# Substitutions in a minibinder against a Sphingomonas head-tail adaptor protein

Target, the head-tail adaptor protein from Sphingomonas: MSGAGLAGLLRERVTVSRGDPVRDAQGGVSAVFAPVGTVWAGCVPDGERRWRIAMRPCDVAVGDRIERVAMQLRVVRVLADPRMPDRITLFAEEEP

Starting binder: SRRKELIREVYESVENEEDRNTLRRVARLFKEGKVEEAKELLENSPAYSYAQDMFAIILGIPPYRLQLPPPESVLLETFELLLQVVEEEQ

Modelled complex:
């Protein structure tokens, strides 16, 4: 039964945001976070202020922001386990 | 058909009754021609994750190659077959 177990875990819609370099009038470069899209995810606590997030494979990267209803998270690690090719796992930390 | 049987397998794997109800409601809305209402209901429900597996079946691709939203014809075919599955269950 391909795929059936993951779909049941993906219960929460989250927004992925990414920082883009932006040059200002002085030539300075800063990151401006903008939404990349929304995805269905399974979010499970993984320690103090830390979360493990399952989702279907996509281009989420370290440094991206995951916006939930009540909190924002920063992706610190992305795991694409070849034993589970139907998903990626994000490790993320709550932003203060 | 082979597609229908694969869609049945995904539907039967749904243990959450609320998700099953949503999938049935979406199929009925598509049959009634309420296409935009069906899309909205589906996209705002966790049942969408099961529908994505079904879209991949219709397209004959692995789920990880699926791009969203799928073409409307894929949604219509998916839920036409799912409605047949639902009606046979009852």

All structures and binding changes described here were computed rather than measured.

## 1. Candidate N16F/S49A/R65N

N16F/S49A/R65N was predicted to be probably indistinguishable from the starting binder and was not kept. The binder's F16, in a loop, rested against target R11, which N16 had only grazed. In helix 4, A49 preserved serine's contacts with target A7, L10 and R56, while loop position 65 stayed unengaged. Binder Y64 also reached target P85 and D86, without evident net benefit.

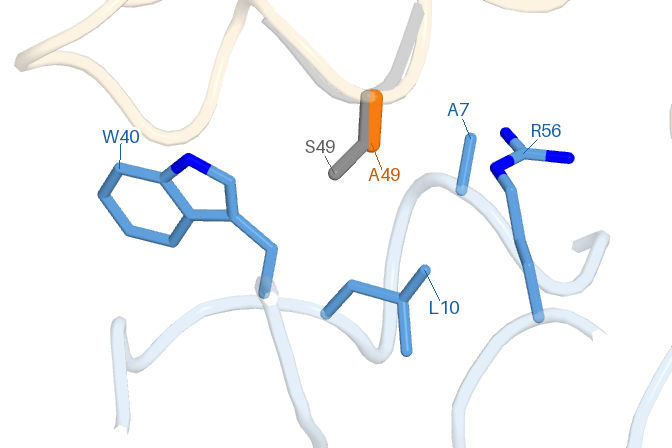
S49A beside target A7, L10, W40 and R56, with the old side chain gray, the new one orange and target residues blue. Here and below, any dashes link polar atoms that lie close in one sampled model; only those that persist from model to model count as bonds in the text.

## 2. Candidate D19Y/S45R/D53E

Against the starting binder, D19Y/S45R/D53E likely lost heavily on binding, and no reliable complex emerged. The binder's D19 (helix 2) and D53 (helix 4) had formed salt bridges with target R11 and R56, and loop residue S45 had brushed target W40. Tyrosine removed a charge, glutamate lengthened a side chain and arginine added bulk, so any could have contributed.

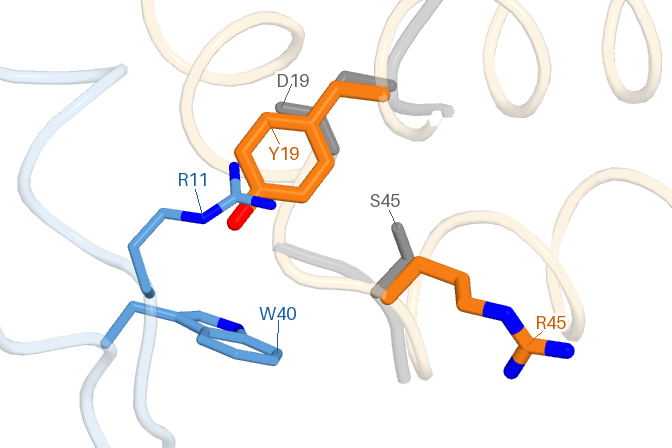
D19Y and S45R near target R11 and W40, overlaid on the earlier pose.

## 3. Candidate E40K

With E40K, the binder was expected to be an essentially unchanged partner, and the substitution was not kept. Neither side chain at this helix 3 position made lasting contact with the target, which probably explained why a charge reversal was tolerated.

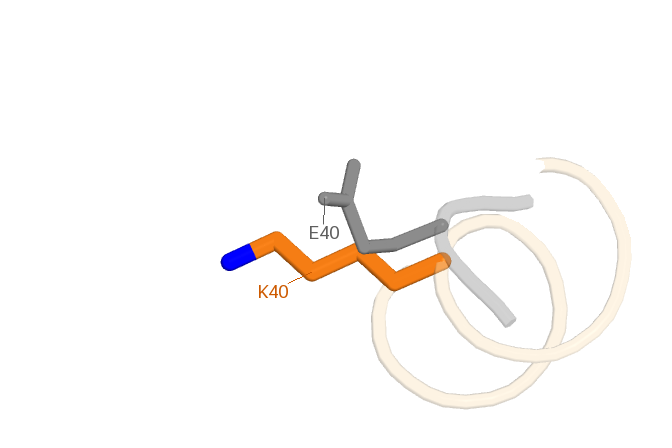
E40K, with no target residue close enough to draw.

## 4. Candidate S45Y/P46L/Y64F

The S45Y/P46L/Y64F variant was modelled as binding far less tightly than the starting binder, with no dependable placement. Binder P46, at the start of helix 4, had nestled against target R11 and W40, and loop residue Y64 against target P57. Losing the rigid proline or crowding neighboring position 45 might have spoiled the fit, although the loss of the Y64 hydroxyl could not be excluded.

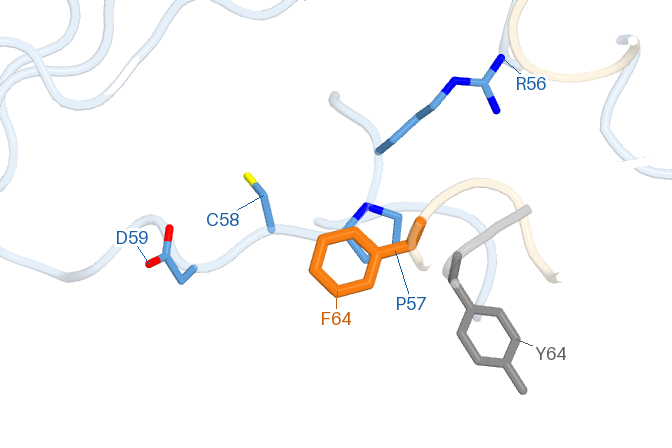
Y64F near target R56, P57, C58 and D59, overlaid on the earlier pose.

## 5. Candidate E9M

E9M loosened the binder's predicted hold on the target and left its position uncertain. The original glutamate, in helix 1, had no persistent target contact, so the contacts did not explain the decline.

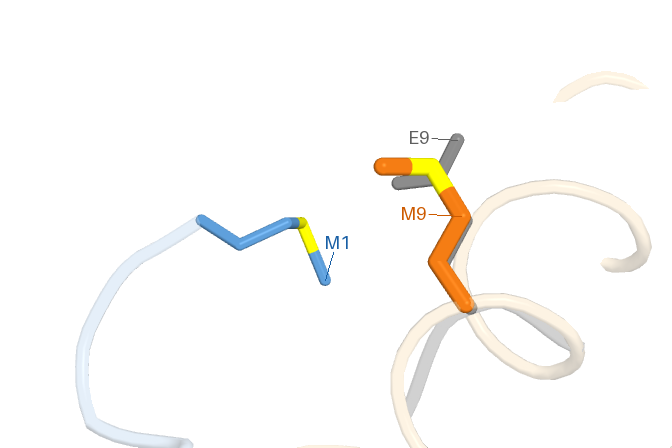
E9M near target M1.

## 6. Candidate S45L/D53Y/Y64Q

For S45L/D53Y/Y64Q, the computed verdict on binding was strongly unfavorable, and the complex could not be placed reliably. D53Y removed the charge paired with target R56, S45L enlarged the side chain beside target W40, and Y64Q took away the ring lying against target P57. The lost salt bridge was a plausible cause, but was not tested alone.

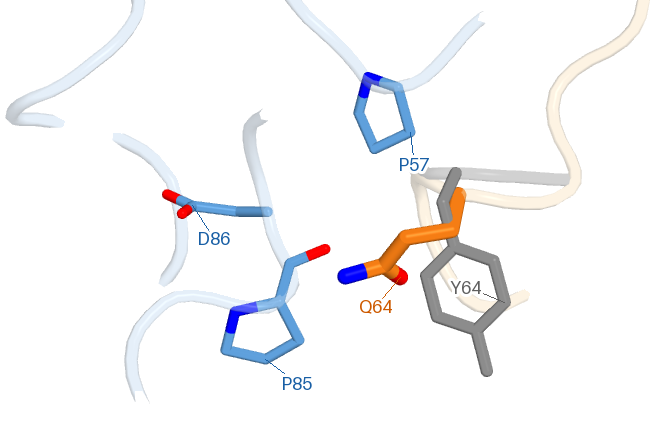
Y64Q near target P57, P85 and D86, overlaid on the earlier pose.

## 7. Candidate E9N/Q52Y/D53R

E9N/Q52Y/D53R was predicted to be much looser than the starting binder, without a trustworthy arrangement. In helix 4, Q52 had hydrogen-bonded to target R56 and lain against it, while D53 supplied the opposite charge. Arginine at 53 may have turned attraction into repulsion, though the bulky Y52 and the substitution in helix 1 could also have mattered.

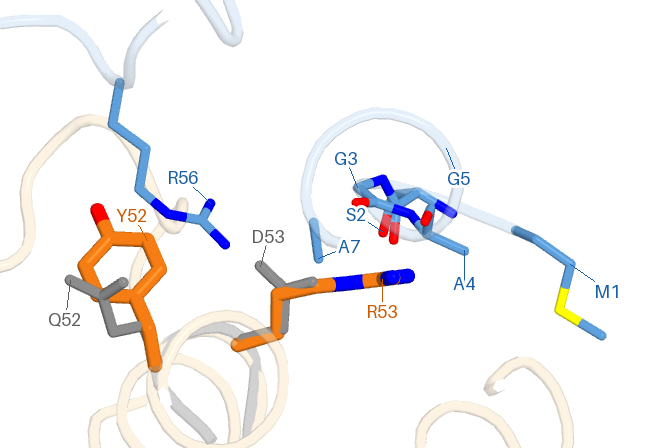
Q52Y and D53R near target R56 and A7, overlaid on the earlier pose.

## 8. Candidate S13M/S45M/Y50L

Compared with the starting binder, S13M/S45M/Y50L likely lost by a wide margin, and its placement was unresolved. Binder S13, in helix 1, had not engaged the target, and S45 had done so only marginally. Y50, in helix 4, had covered target A7 and G8. Such small residues expose a surface that suits a flat ring, perhaps better than a branched leucine.

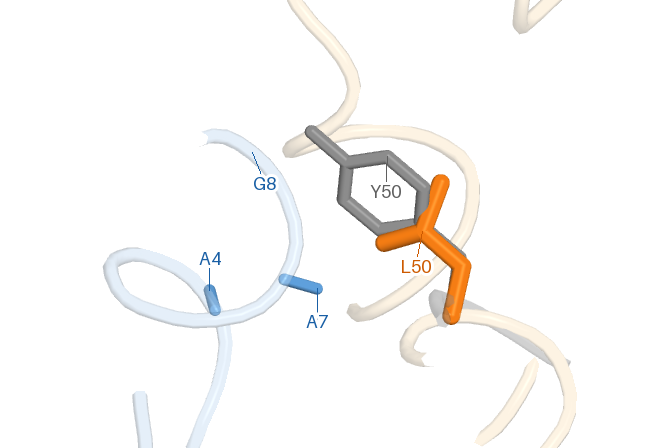
Y50L near target A4, A7 and G8, overlaid on the earlier pose.

## 9. Candidate D19F/P46S/S49R

D19F/P46S/S49R was expected to make the binder a far looser partner, and gave no credible complex. It removed the salt bridge to target R11 and the proline beside target R11 and W40. It also put a long, charged side chain where a small serine had fitted against target A7 and L10. Any of these might have been disruptive.

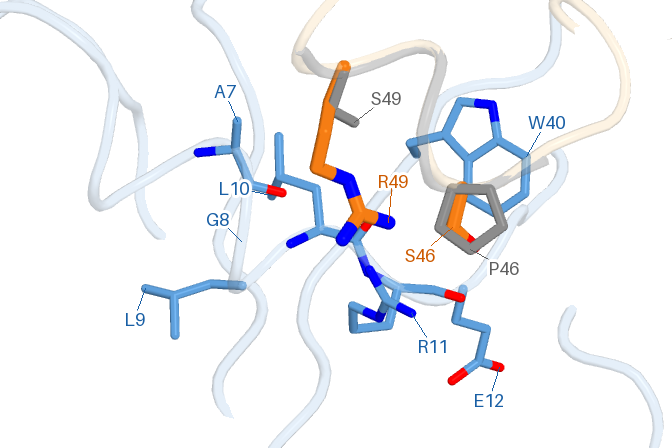
S49R and P46S near target A7, L10, R11 and W40, overlaid on the earlier pose.

## 10. Candidate E43D

The E43D variant was modelled as binding about as tightly as the starting binder and was not retained. This helix 3 residue hydrogen-bonded to target R13 through its backbone both before and after, so side-chain length apparently mattered little.

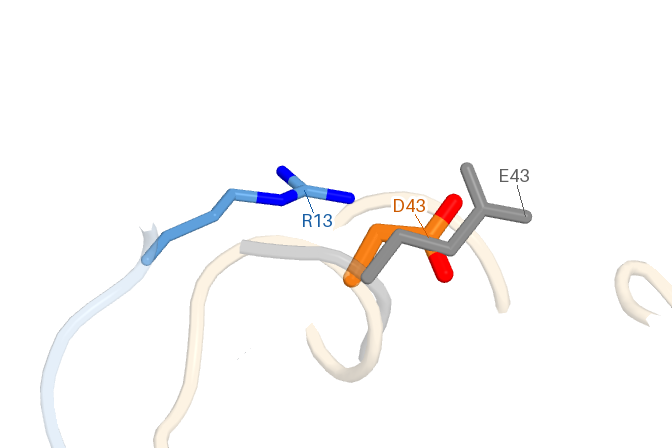
E43D beside target R13.

## 11. Candidate Y50I

Y50I greatly loosened the predicted hold, and the binder no longer had a well-defined position. Isoleucine is hydrophobic, but lacks the ring and hydroxyl of the tyrosine that had lain over target A7 and G8, and its branching is less suited to a helix. This single substitution suggested that hydrophobicity alone was insufficient here.

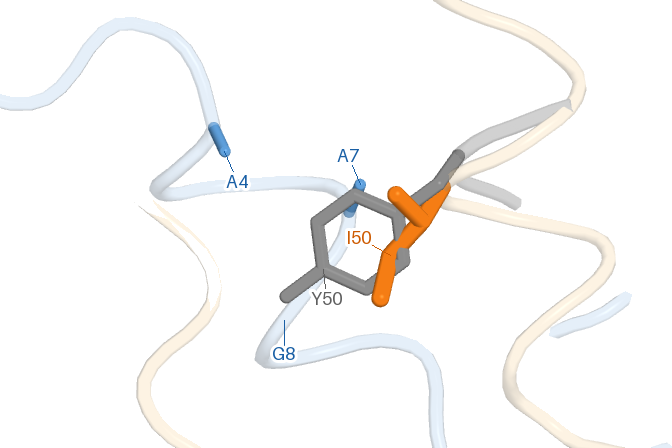
Y50I near target A4, A7 and G8.

## 12. Candidate Y64R

For Y64R, the computed binding verdict was favorable, and this candidate became the best design so far. In the loop after helix 4, tyrosine had touched target P57, whereas arginine lay against both P57 and P85. Its long, flexible side chain may have fitted the two prolines better. No salt bridge to nearby target D86 appeared.

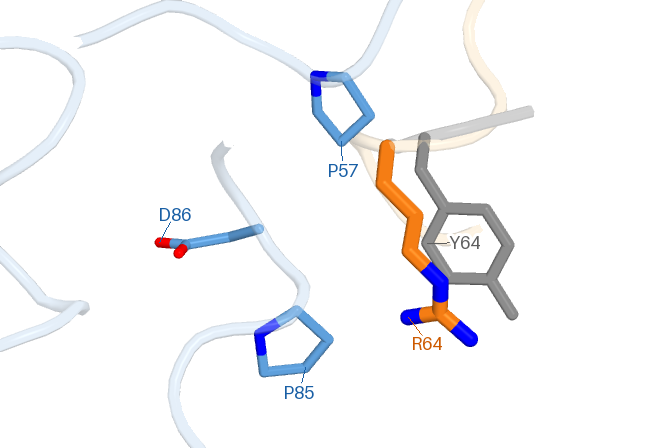
Y64R beside target P57, P85 and D86.

## 13. Candidate P46E

P46E, added to the Y64R design, was predicted to bind far more loosely, with no reliable placement. Proline had sat against target R11 and W40. Although glutamate could in principle pair with arginine, the result suggested that this site preferred a compact, nonpolar ring, which also suits the start of a helix.

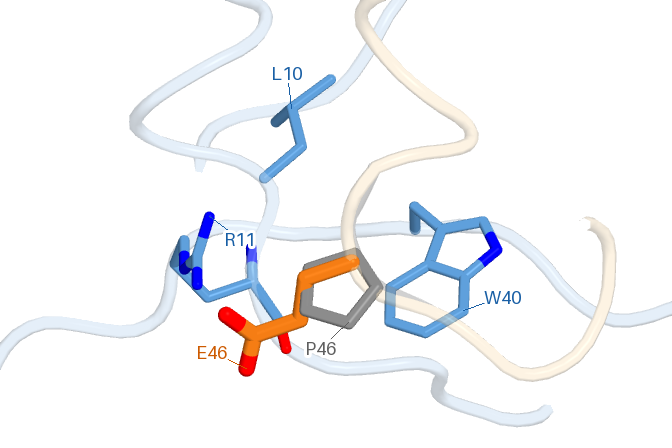
P46E near target L10, R11 and W40, overlaid on the earlier pose.

## 14. Candidate S49A

Against the Y64R design, S49A likely won on binding and was carried forward. Alanine gave up a hydrogen bond that serine made here to the backbone of target L10, but kept the packing with A7 and L10 and its own backbone hydrogen bond to target R56. A small, helix-favoring methyl group probably suited this nonpolar patch. In candidate 1, the different background or accompanying substitutions may have masked the benefit.

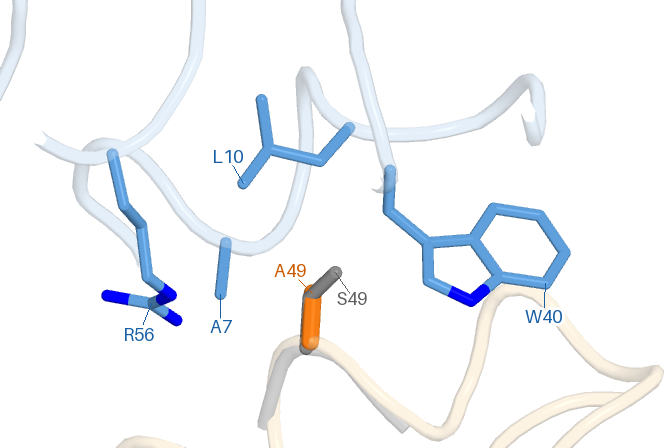
S49A beside target A7, L10, W40 and R56.

## 15. Candidate N44W/S45M/Y50H

With N44W/S45M/Y50H, the binder was expected to be a much looser partner than the best design so far, and its position was uncertain. Tryptophan replaced the helix 3 asparagine that had hydrogen-bonded to target R13, methionine added bulk near target W40, and histidine offered target A7 and G8 a smaller, more polar ring. Their effects could not be separated.

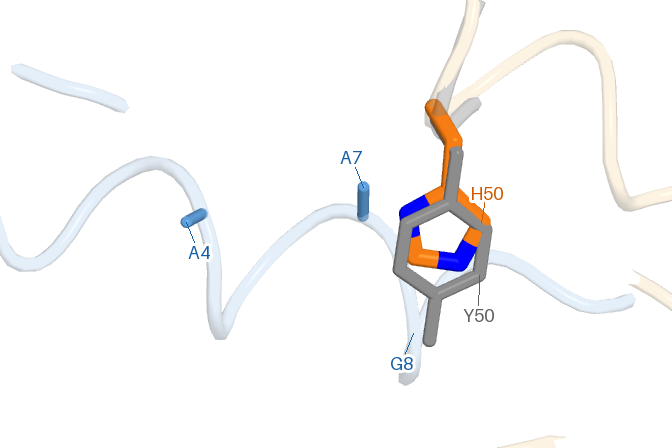
Y50H near target A4, A7 and G8.

## 16. Candidate E43D/R65N/L68P

The E43D/R65N/L68P variant was modelled as binding far more tightly than the best design so far and replaced it. The binder shifted on the target. Where R65 had been unengaged, N65 settled against target V39, R56 and C58, hydrogen-bonded to the R56 backbone and formed a backbone-to-backbone hydrogen bond with P57. Binder P62 gained contact with target P85, and binder P63 with R56 and D86, while Q52 let go of R56.

D43 kept its backbone hydrogen bond to target R13, and loop position 68 remained free of steady contact. Because E43D alone and the earlier combination containing R65N had been neutral, P68 may have helped shape the loop so that N65 could dock. No candidate isolated that effect.

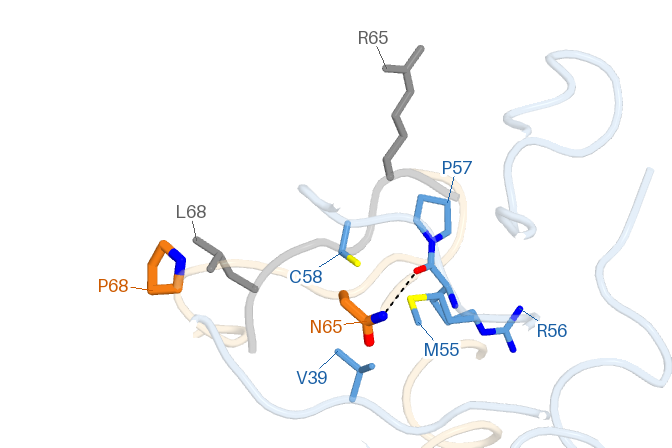
R65N and L68P near target V39, M55, R56, P57 and C58, with the old binder overlaid on the new pose.

## 17. Candidate P63E

P63E sharply loosened the predicted hold relative to candidate 16 and was discarded. Proline had lain against target R56 and D86, but glutamate only skimmed R56. Binder P62 lost target P85, and the return of Q52 to R56 did not compensate. Greater loop flexibility, or a negative charge near D86, might have been responsible.

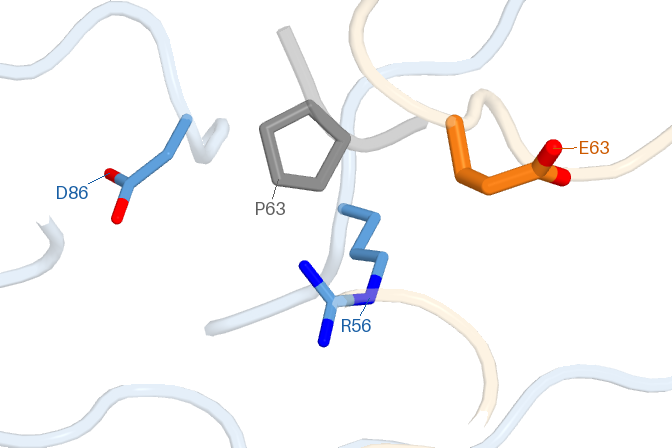
P63E near target R56 and D86.

## 18. Candidate Y48P

For Y48P, the computed binding verdict against the best design so far was strongly unfavorable, with no dependable complex. The helix 4 tyrosine had rested on target W40. Proline removed that aromatic contact and, lacking a backbone amide hydrogen, may also have distorted the helix.

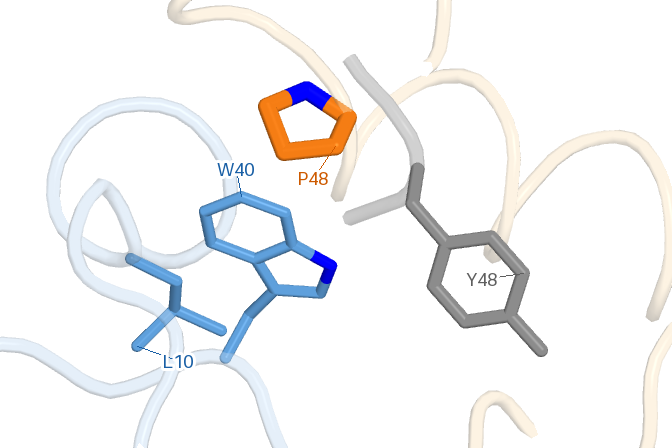
Y48P near target L10 and W40.

## The final design and the target's preferences

Candidate 16 was the best overall, carrying E43D/S49A/Y64R/R65N/L68P. It had a confidently modelled interface and was predicted to bind far better than the starting binder.

Final binder: SRRKELIREVYESVENEEDRNTLRRVARLFKEGKVEEAKELLDNSPAYAYAQDMFAIILGIPPRNLQPPPPESVLLETFELLLQVVEEEQ

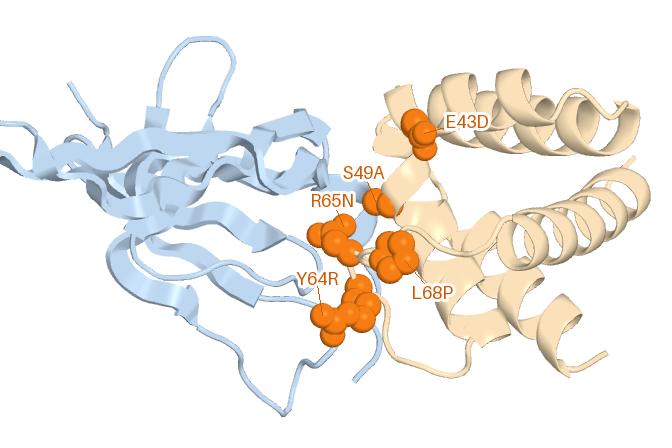
The whole final complex, with the target pale blue, the binder pale orange and side chains that differ from the start as orange spheres.

In binder helix 4, the predictions favored proline at 46 against target R11 and W40, tyrosine at 48 against W40, and a small alanine at 49 against A7 and L10. They also favored tyrosine at 50, which covered target A7 and G8 and, in the final complex, hydrogen-bonded to the G8 backbone.

Around this core, binder D19 and D53 paired with target R11 and R56, and N44 and the backbone of residue 43 hydrogen-bonded to target R13. Keeping D19, N44 and D53 appeared prudent, although each was replaced only in combinations. In the loop after helix 4, the predictions favored P62 and P63 against target P85, R56 and D86, arginine at 64 against P57, and N65 along the target backbone, accompanied by P68.

The predictions argued most directly against glutamate at binder positions 46 or 63, proline at 48, isoleucine at 50 and, less strongly, methionine at 9. Larger side chains at 45 also appeared best avoided, though they never occurred without other potentially damaging substitutions.